Designing a minibinder against a DUF6985 domain

This site poses a problem of mixed chemistry. Its strands expose greasy side chains, while the neighboring loops combine aromatic rings with acidic residues and open backbone groups. A binder has to cover the nonpolar surface without leaving buried polar groups short of partners. The target is a DUF6985 domain-containing protein from Bacillales, possibly just one domain of it, and the binder has 75 residues.

Target: MIENITETEYGMEGTTYCKLFDKQLRVWIADGADLEYGLFCVEALNLLNDKLIDEICQAAIAYCEDFCDDVGQEPPKIEKTSDILNYIDPTGLIIDKPKDRHKPVIHLEGNCDWELEHGIEIIIRGSQLLYLSSFNGMGAWDEPETYKDSYNYAHQVI

Starting design: MKIRSLMRAYFVRAIKPLAREVLAERGVEDLGERGVADTAYSVVLRLEELDDIEDPAATVRRYAEEYVDEVARRR

Computed backbone of the complex, before any changes:
Amino acid sequence: MIENITETEYGMEGTTYCKLFDKQLRVWIADGADLEYGLFCVEALNLLNDKLIDEICQAAIAYCEDFCDDVGQEPPKIEKTSDILNYIDPTGLIIDKPKDRHKPVIHLEGNCDWELEHGIEIIIRGSQLLYLSSFNGMGAWDEPETYKDSYNYAHQVI
Amino acid sequence: MKIRSLMRAYFVRAIKPLAREVLAERGVEDLGERGVADTAYSVVLRLEELDDIEDPAATVRRYAEEYVDEVARRR
């Protein structure tokens, strides 16, 4: 469900509920995408399985630890992997023109408590976590080389 | 124009082609897509401090050049 739909010169905007973070997000449906595809992506957002949620949390912890170590900052306290979600505040869901309308995209931009300037960006296509790191304005349908950034914690070995 | 009224992703994506151009001009394109993203986002952050932008294209280019010049100087 996407509420309060308004057309703009850069697409459609609205709001949607995000179950994982228990909050409303802004939604941007860019030109080339449509409301039907947007609703498909929102459904996928609210049907995230435990495996994918754990991958998101592990990547977020890697981001948090790497950043905090680099700047000499104490990381937020967690006792279990999912606690990292308490330190993330997503603000927007981005729905780009799909290259394959049968694959939903969950593309989040937002804030996190450890990196106040750049925050966090998360990209999931289908069932694959493609990107999790500081916000960079990534595309959800970019070429694979784009996601081979050493700061992309979605590909973290450990 | 108030950049805060739009999603962050829109402006960063719009600025990335210019950021790539500026990095190449300064010989630091080896900073890769992270360098492009950092440059674009630095511009967005500075634009958010402005209430009114008379010449957006010129301002965006100047901010990108200033950022990349500083990065290149520090290497």
């Amino acid at each position: 469900m996407i509420e309060n739909i308004t057309e703009t010169e850069y697409g459609m905007e609205g709001t949607t509920y995000c179950k994982l973070f228990d909050k409303q997000l802004r939604v941007w449906i860019a030109d080339g995408a449509d409301l039907e595809y947007g609703l498909f992506c929102v459904e996928a957002l609210n049907l995230l399985n435990d495996k994918l949620i754990d991958e998101i949390c592990q990547a977020a912890i890697a981001y948090c630890e790497d950043f905090c170590d680099d700047v000499g900052q104490e990381p937020p306290k967690i006792e279990k992997t999912s606690d990292i979600l308490n330190y993330i505040d997503p603000t927007g869901l981005i729905i780009d023109k799909p290259k394959d309308r049968h694959k939903p995209v969950i593309h989040l931009e937002g804030n996190c408590d450890w990196e106040l300037e750049h925050g966090i960006e998360i990209i999931i296509r289908g069932s694959q976590l493609l990107y999790l790191s500081s916000f960079n304005g990534m595309g959800a349908w970019d070429e694979p080389e784009t996601y081979k950034d050493s700061y992309n914690y979605a590909h973290q070995v450990i | 124009m108030k950049i805060r009224s739009l999603m962050r992703a829109y402006f960063v994506r719009a600025i990335k082609p210019l950021a790539r151009e500026v990095l190449a001009e300064r010989g630091v394109e080896d900073l890769g897509e992270r360098g492009v993203a950092d440059t674009a986002y630095s511009v967005v952050l500075r634009l958010e401090e402005l209430d009114d932008i008379e010449d957006p294209a010129a301002t965006v280019r100047r901010y990108a050049e200033e950022y990349v010049d500083e990065v290149a100087r520090r290497r």

All structures and binding outcomes here come from computation, not measurement. Each step mutates the baseline, meaning the best design so far, and is compared with it.

Step 1. We begin with R34W, in the binder's second helix, where arginine forms a salt bridge with target D149 and leans on Y151. The variant ranks about the same, so the baseline stays. Tryptophan gives up both contacts and rests on target N136. Either the salt bridge is worth little or the new packing makes up for it.

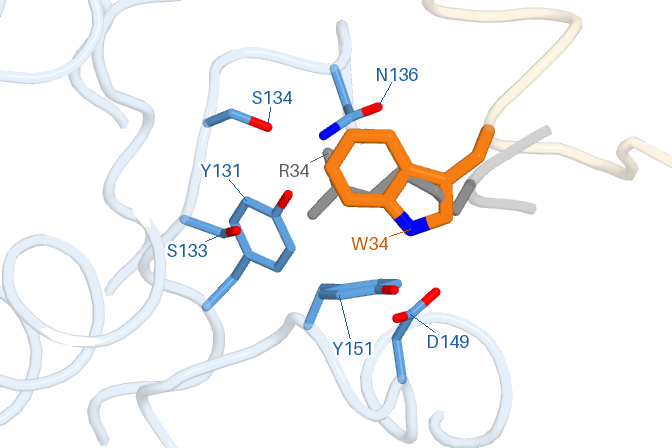
R34W near target N136, D149 and Y151, with the old side chain in gray, the new one in orange and target residues in blue. Only one of the repeated predictions is pictured each time, with dashes for its possible hydrogen bonds; the description keeps to bonds found in a majority of the models.

Step 2. Next is L6I, in the loop before the first helix, where leucine only grazes target R26. Predicted affinity is essentially unchanged, and we keep leucine. Isoleucine does reach target W28, but that contact apparently adds little.

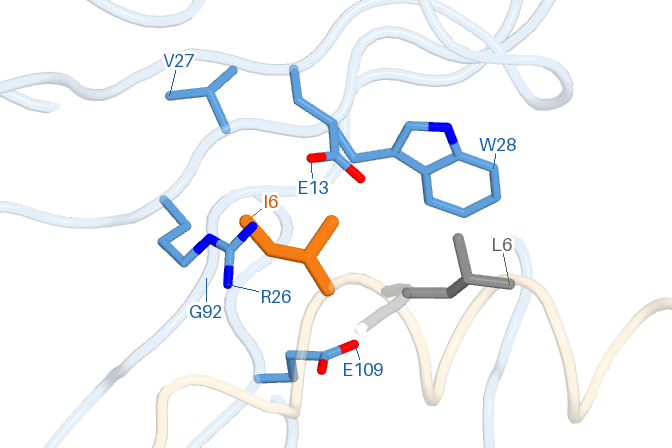
L6I near target R26 and W28, with the old binder laid onto the new pose.

Step 3. L6S gives the same lightly engaged position a small, polar side chain. This design ranks lower and is set aside. The complex cannot be modelled with confidence, so we have no reliable contacts to explain the drop.

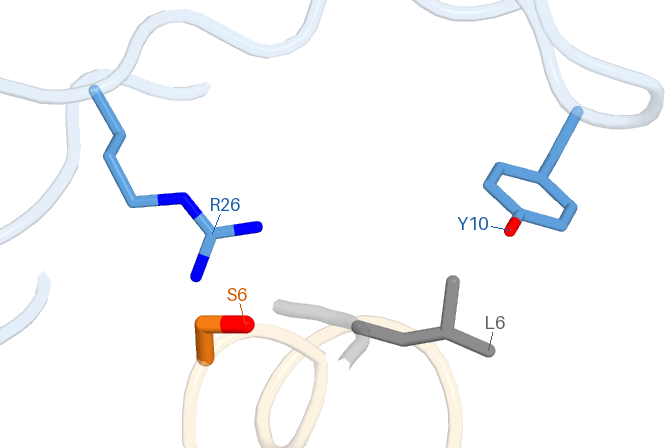
L6S near target Y10 and R26, with the variant laid onto the earlier design's pose.

Step 4. Now consider M7F. This loop methionine lies across W28, G92, I94 and E109 on the target's strands. The variant is predicted to bind about as well, and the baseline holds. Phenylalanine keeps those contacts and adds R26 and V27, suggesting that the patch accepts either large hydrophobic side chain.

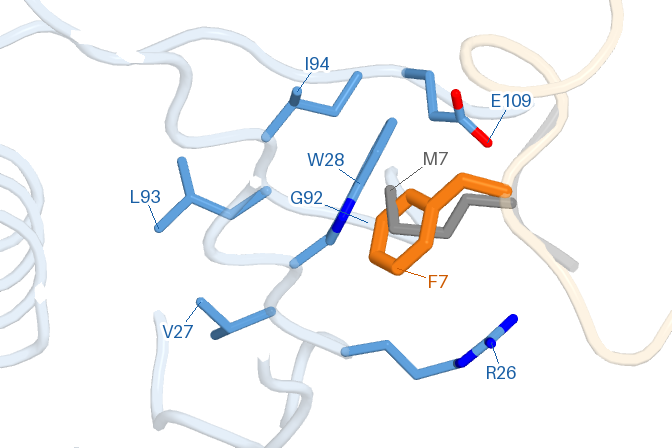
M7F among target R26, V27, W28, G92, I94 and E109.

Step 5. Y10V changes the binder's Y10, in the first helix, which sits against W28 and the target's own Y10. Predicted affinity rises, and this becomes the baseline. Valine touches the same rings, so a compact side chain may simply fit better. The second helix adjusts too: binder R34 leaves Y151 for target M138 and a hydrogen bond with Y131, while binder E33 comes near the like-charged D142.

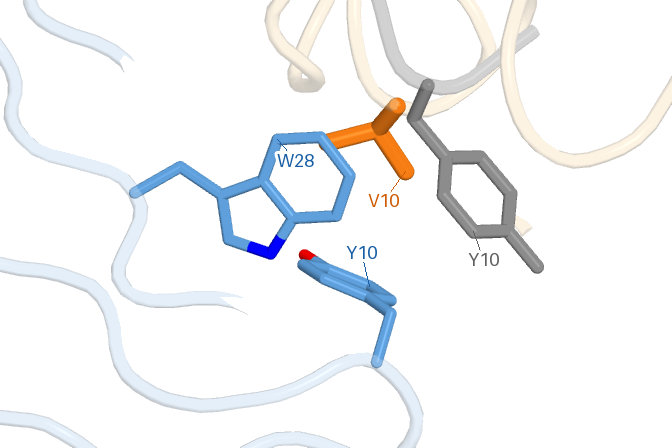
Y10V beside the target's Y10 and W28.

Step 6. Y41S acts on the second helix, where tyrosine currently presses against target H118, F135 and N136. The result is a far better predicted binder, and we carry it forward. Serine keeps the F135 contact and hydrogen bonds to both the backbone and side chain of N136. Binder R8 gains a hydrogen bond to the E117 backbone and binder A37 meets M138, though R34 loses Y131. Trading the ring for a short hydroxyl probably lets the binder settle closer to these loops.

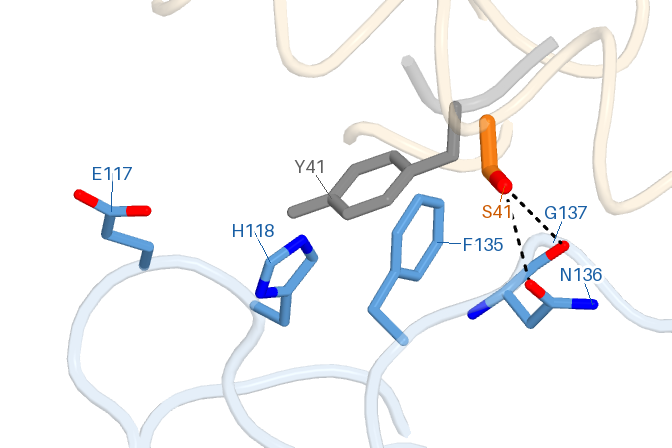
Y41S with target E117, H118, F135 and N136.

Step 7. Back in the first helix, V12K replaces a valine that rests on target F135 and G137. Predicted affinity falls sharply, so valine stays. Lysine hydrogen bonds to the G137 backbone but loses F135, and binder E33 and R34 lose touch with D142 and M138. The new bond seems a poor exchange for nonpolar cover on the ring.

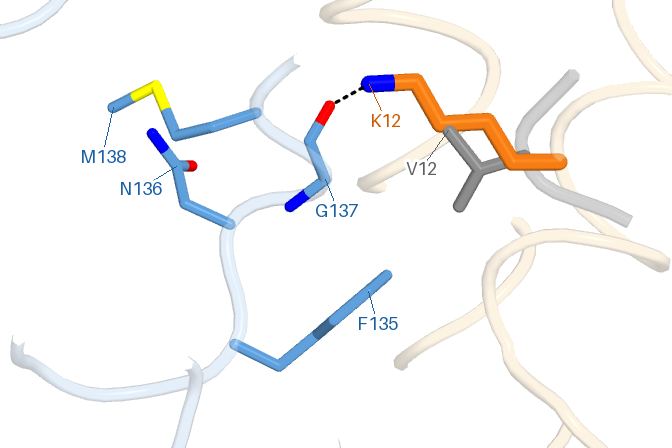
V12K beside target F135, G137 and M138.

Step 8. S41G removes the serine side chain, which contacts target F135 and hydrogen bonds with N136. The design is predicted to bind worse and is dropped. Glycine makes only glancing contact, without those bonds. Small size alone is apparently not enough, and glycine may also loosen the helix.

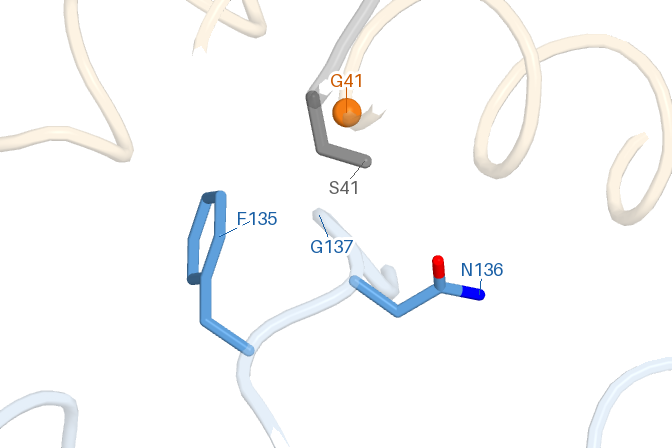
S41G next to target F135 and N136.

Step 9. D38N turns an acid into an amide in the second helix, where aspartate hydrogen bonds to target N136. It ranks higher and becomes the baseline. Yet asparagine only brushes N136, and binder S41 loses its bond to that side chain. Binder R34 trades its D149 salt bridge and M138 contact for a hydrogen bond to the K148 backbone. These contacts do not explain the gain; shedding negative charge near an acidic surface is one possibility.

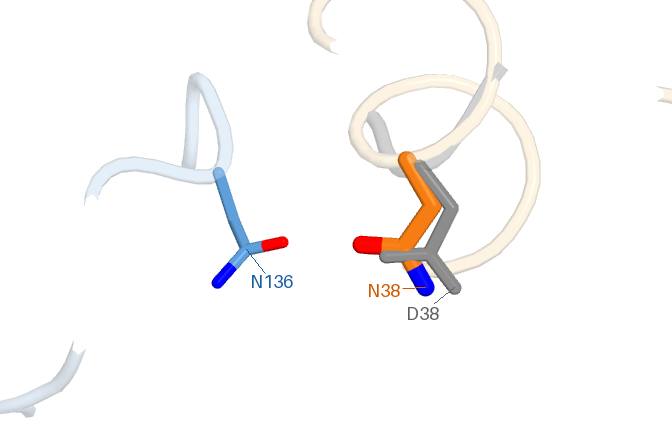
D38N beside target N136.

Step 10. L6V shortens the loop leucine, which in this baseline touches the target's Y10. The ranking hardly moves, and leucine remains. Valine makes the same contact, so the extra carbon appears unimportant.

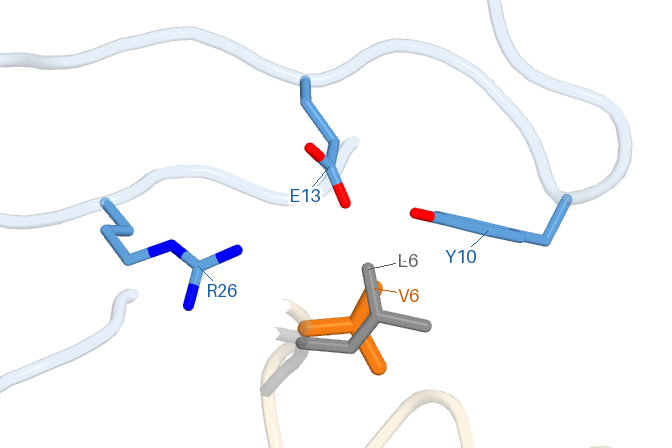
L6V near target Y10, E13 and R26.

Step 11. M7Q puts an amide in place of the methionine that now spans target R26, W28, G92, I94 and E109. This is a much poorer predicted binder, and we discard it. Glutamine retains only a faint contact with E109, and binder L6 leaves the target's Y10, although binder R13 finds the D31 backbone. The two side chains are similar in length, so polarity is the likely problem.

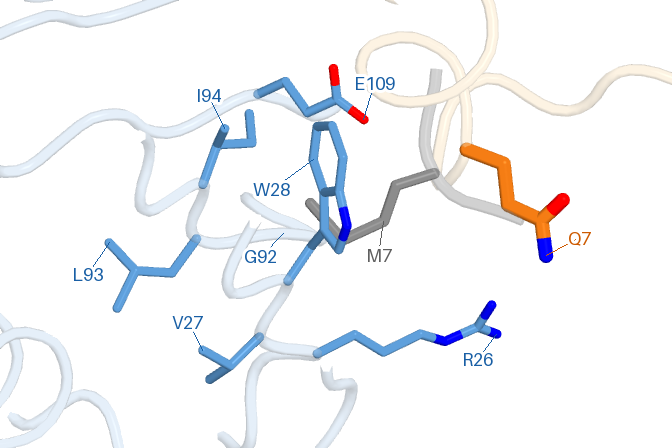
M7Q with target R26, W28, G92, I94 and E109.

Step 12. S41Q lengthens the polar side chain that sits against target F135 and bonds to the N136 backbone. It ranks far lower, so serine stays. Glutamine bonds to the F135 backbone instead, while binder A37 loses M138 and E33 leaves D142. Like the original tyrosine, it probably holds the helix too far from the target.

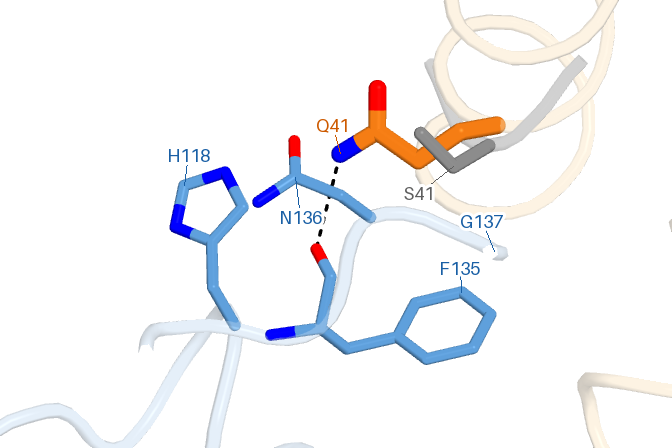
Q41 replacing serine in S41Q, near target H118, F135 and N136.

Step 13. A37R swaps the second-helix alanine resting on target M138 for a long, positive side chain. Predicted affinity falls steeply, and the baseline is unchanged. Arginine touches G137 and M138 but forms no salt bridge, and binder V12 and K16 both lose their hold on G137. Its bulk likely disturbs the way the helices meet this loop.

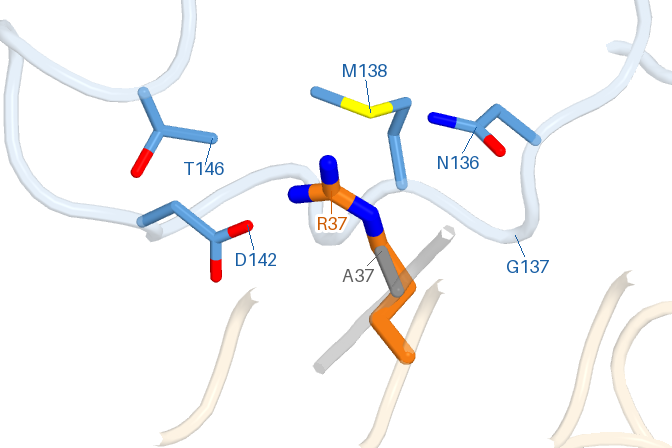
A37R near target G137, M138 and D142.

Step 14. M7N places a short amide where methionine covers target W28, I94 and their neighbors. The variant is predicted to bind far worse and is not kept. Asparagine skims the patch without packing firmly anywhere. Taken with glutamine and phenylalanine, this points to a need for hydrophobic bulk.

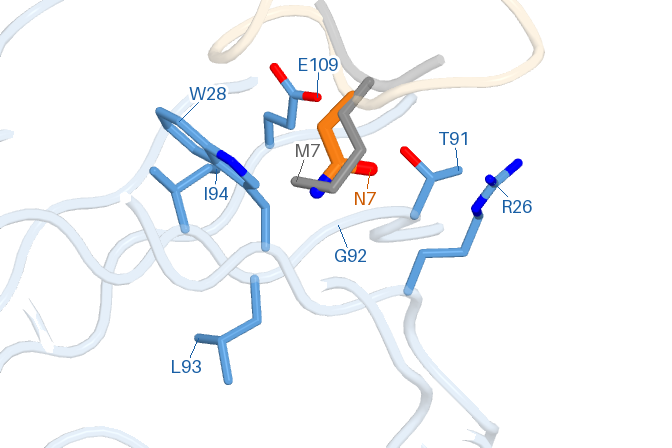
M7N among target R26, W28, G92, I94 and E109.

Step 15. L6E introduces a negative charge where leucine touches the target's Y10. Predicted affinity stays level, so we keep the baseline. Glutamate forms a salt bridge with target R26 but also approaches E13, and attraction and repulsion may cancel. The position evidently need not be hydrophobic, which leaves the serine result unexplained.

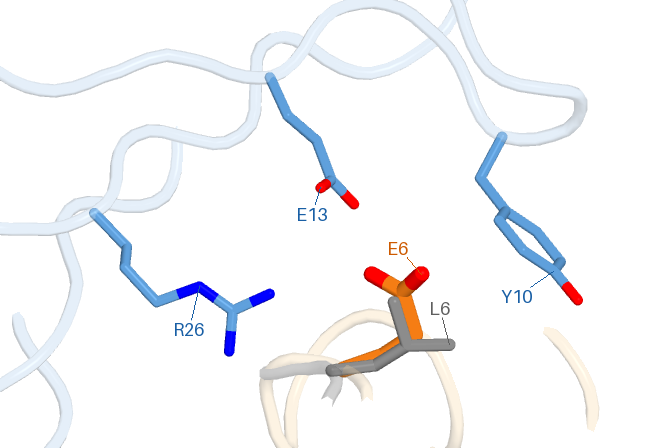
L6E near target Y10, E13 and R26.

Step 16. A9G removes a methyl group from the first helix. The alanine nestles against target W28 and I94, and its backbone hydrogen bonds to E109. The design ranks much lower, and alanine stays. The pose shifts, leaving glycine in weak contact with F135 and G137, while binder M7 loses R26 and G92 and binder S5 loses its backbone bond to R26. The methyl probably both seats the binder and steadies the helix.

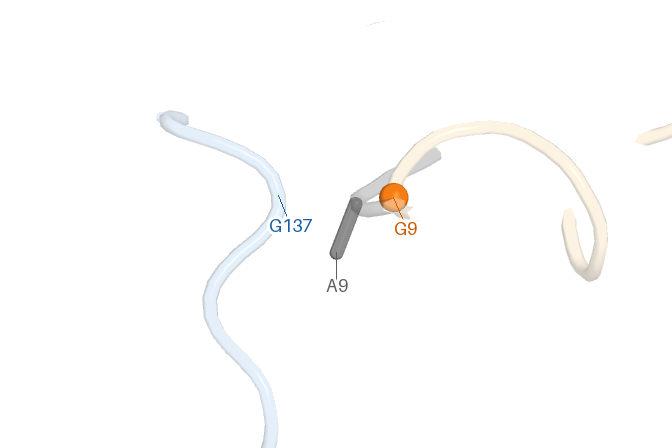
A9G near target G137, with the old binder laid onto the new pose.

The best design overall is Y10V+D38N+Y41S. It ranks far higher than the start, and its interface is predicted with confidence.

Final design: MKIRSLMRAVFVRAIKPLAREVLAERGVEDLGERGVANTASSVVLRLEELDDIEDPAATVRRYAEEYVDEVARRR

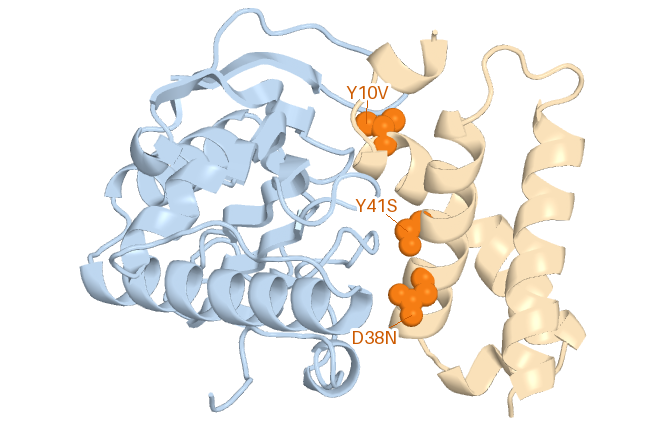
The final complex, with the target in pale blue, the binder in pale orange and the side chains that differ from the start as orange spheres.

So what does this target want? On the strands around target W28 and I94, the predictions favor a large hydrophobic side chain at binder position 7, methionine or phenylalanine, with alanine at 9 and a compact valine at 10. The backbone of binder R8 and A9 bonds to target E109, and binder R13 pairs with D96, though R8 and R13 are never mutated here.

Along the target loop from F135 to M138, the predictions favor a close fit: valine at binder position 12, alanine at 37 and, above all, serine at 41, bonded to the N136 backbone. Neutral asparagine is preferred to aspartate at 38. Position 34 tolerates tryptophan, and position 6 accepts several side chains, although serine ranks lower.

They argue against amides at 7, glycine at 9 or 41, long charged side chains at 12 or 37, and bulk at 41. Here, fit appears to matter more than an added hydrogen bond or salt bridge.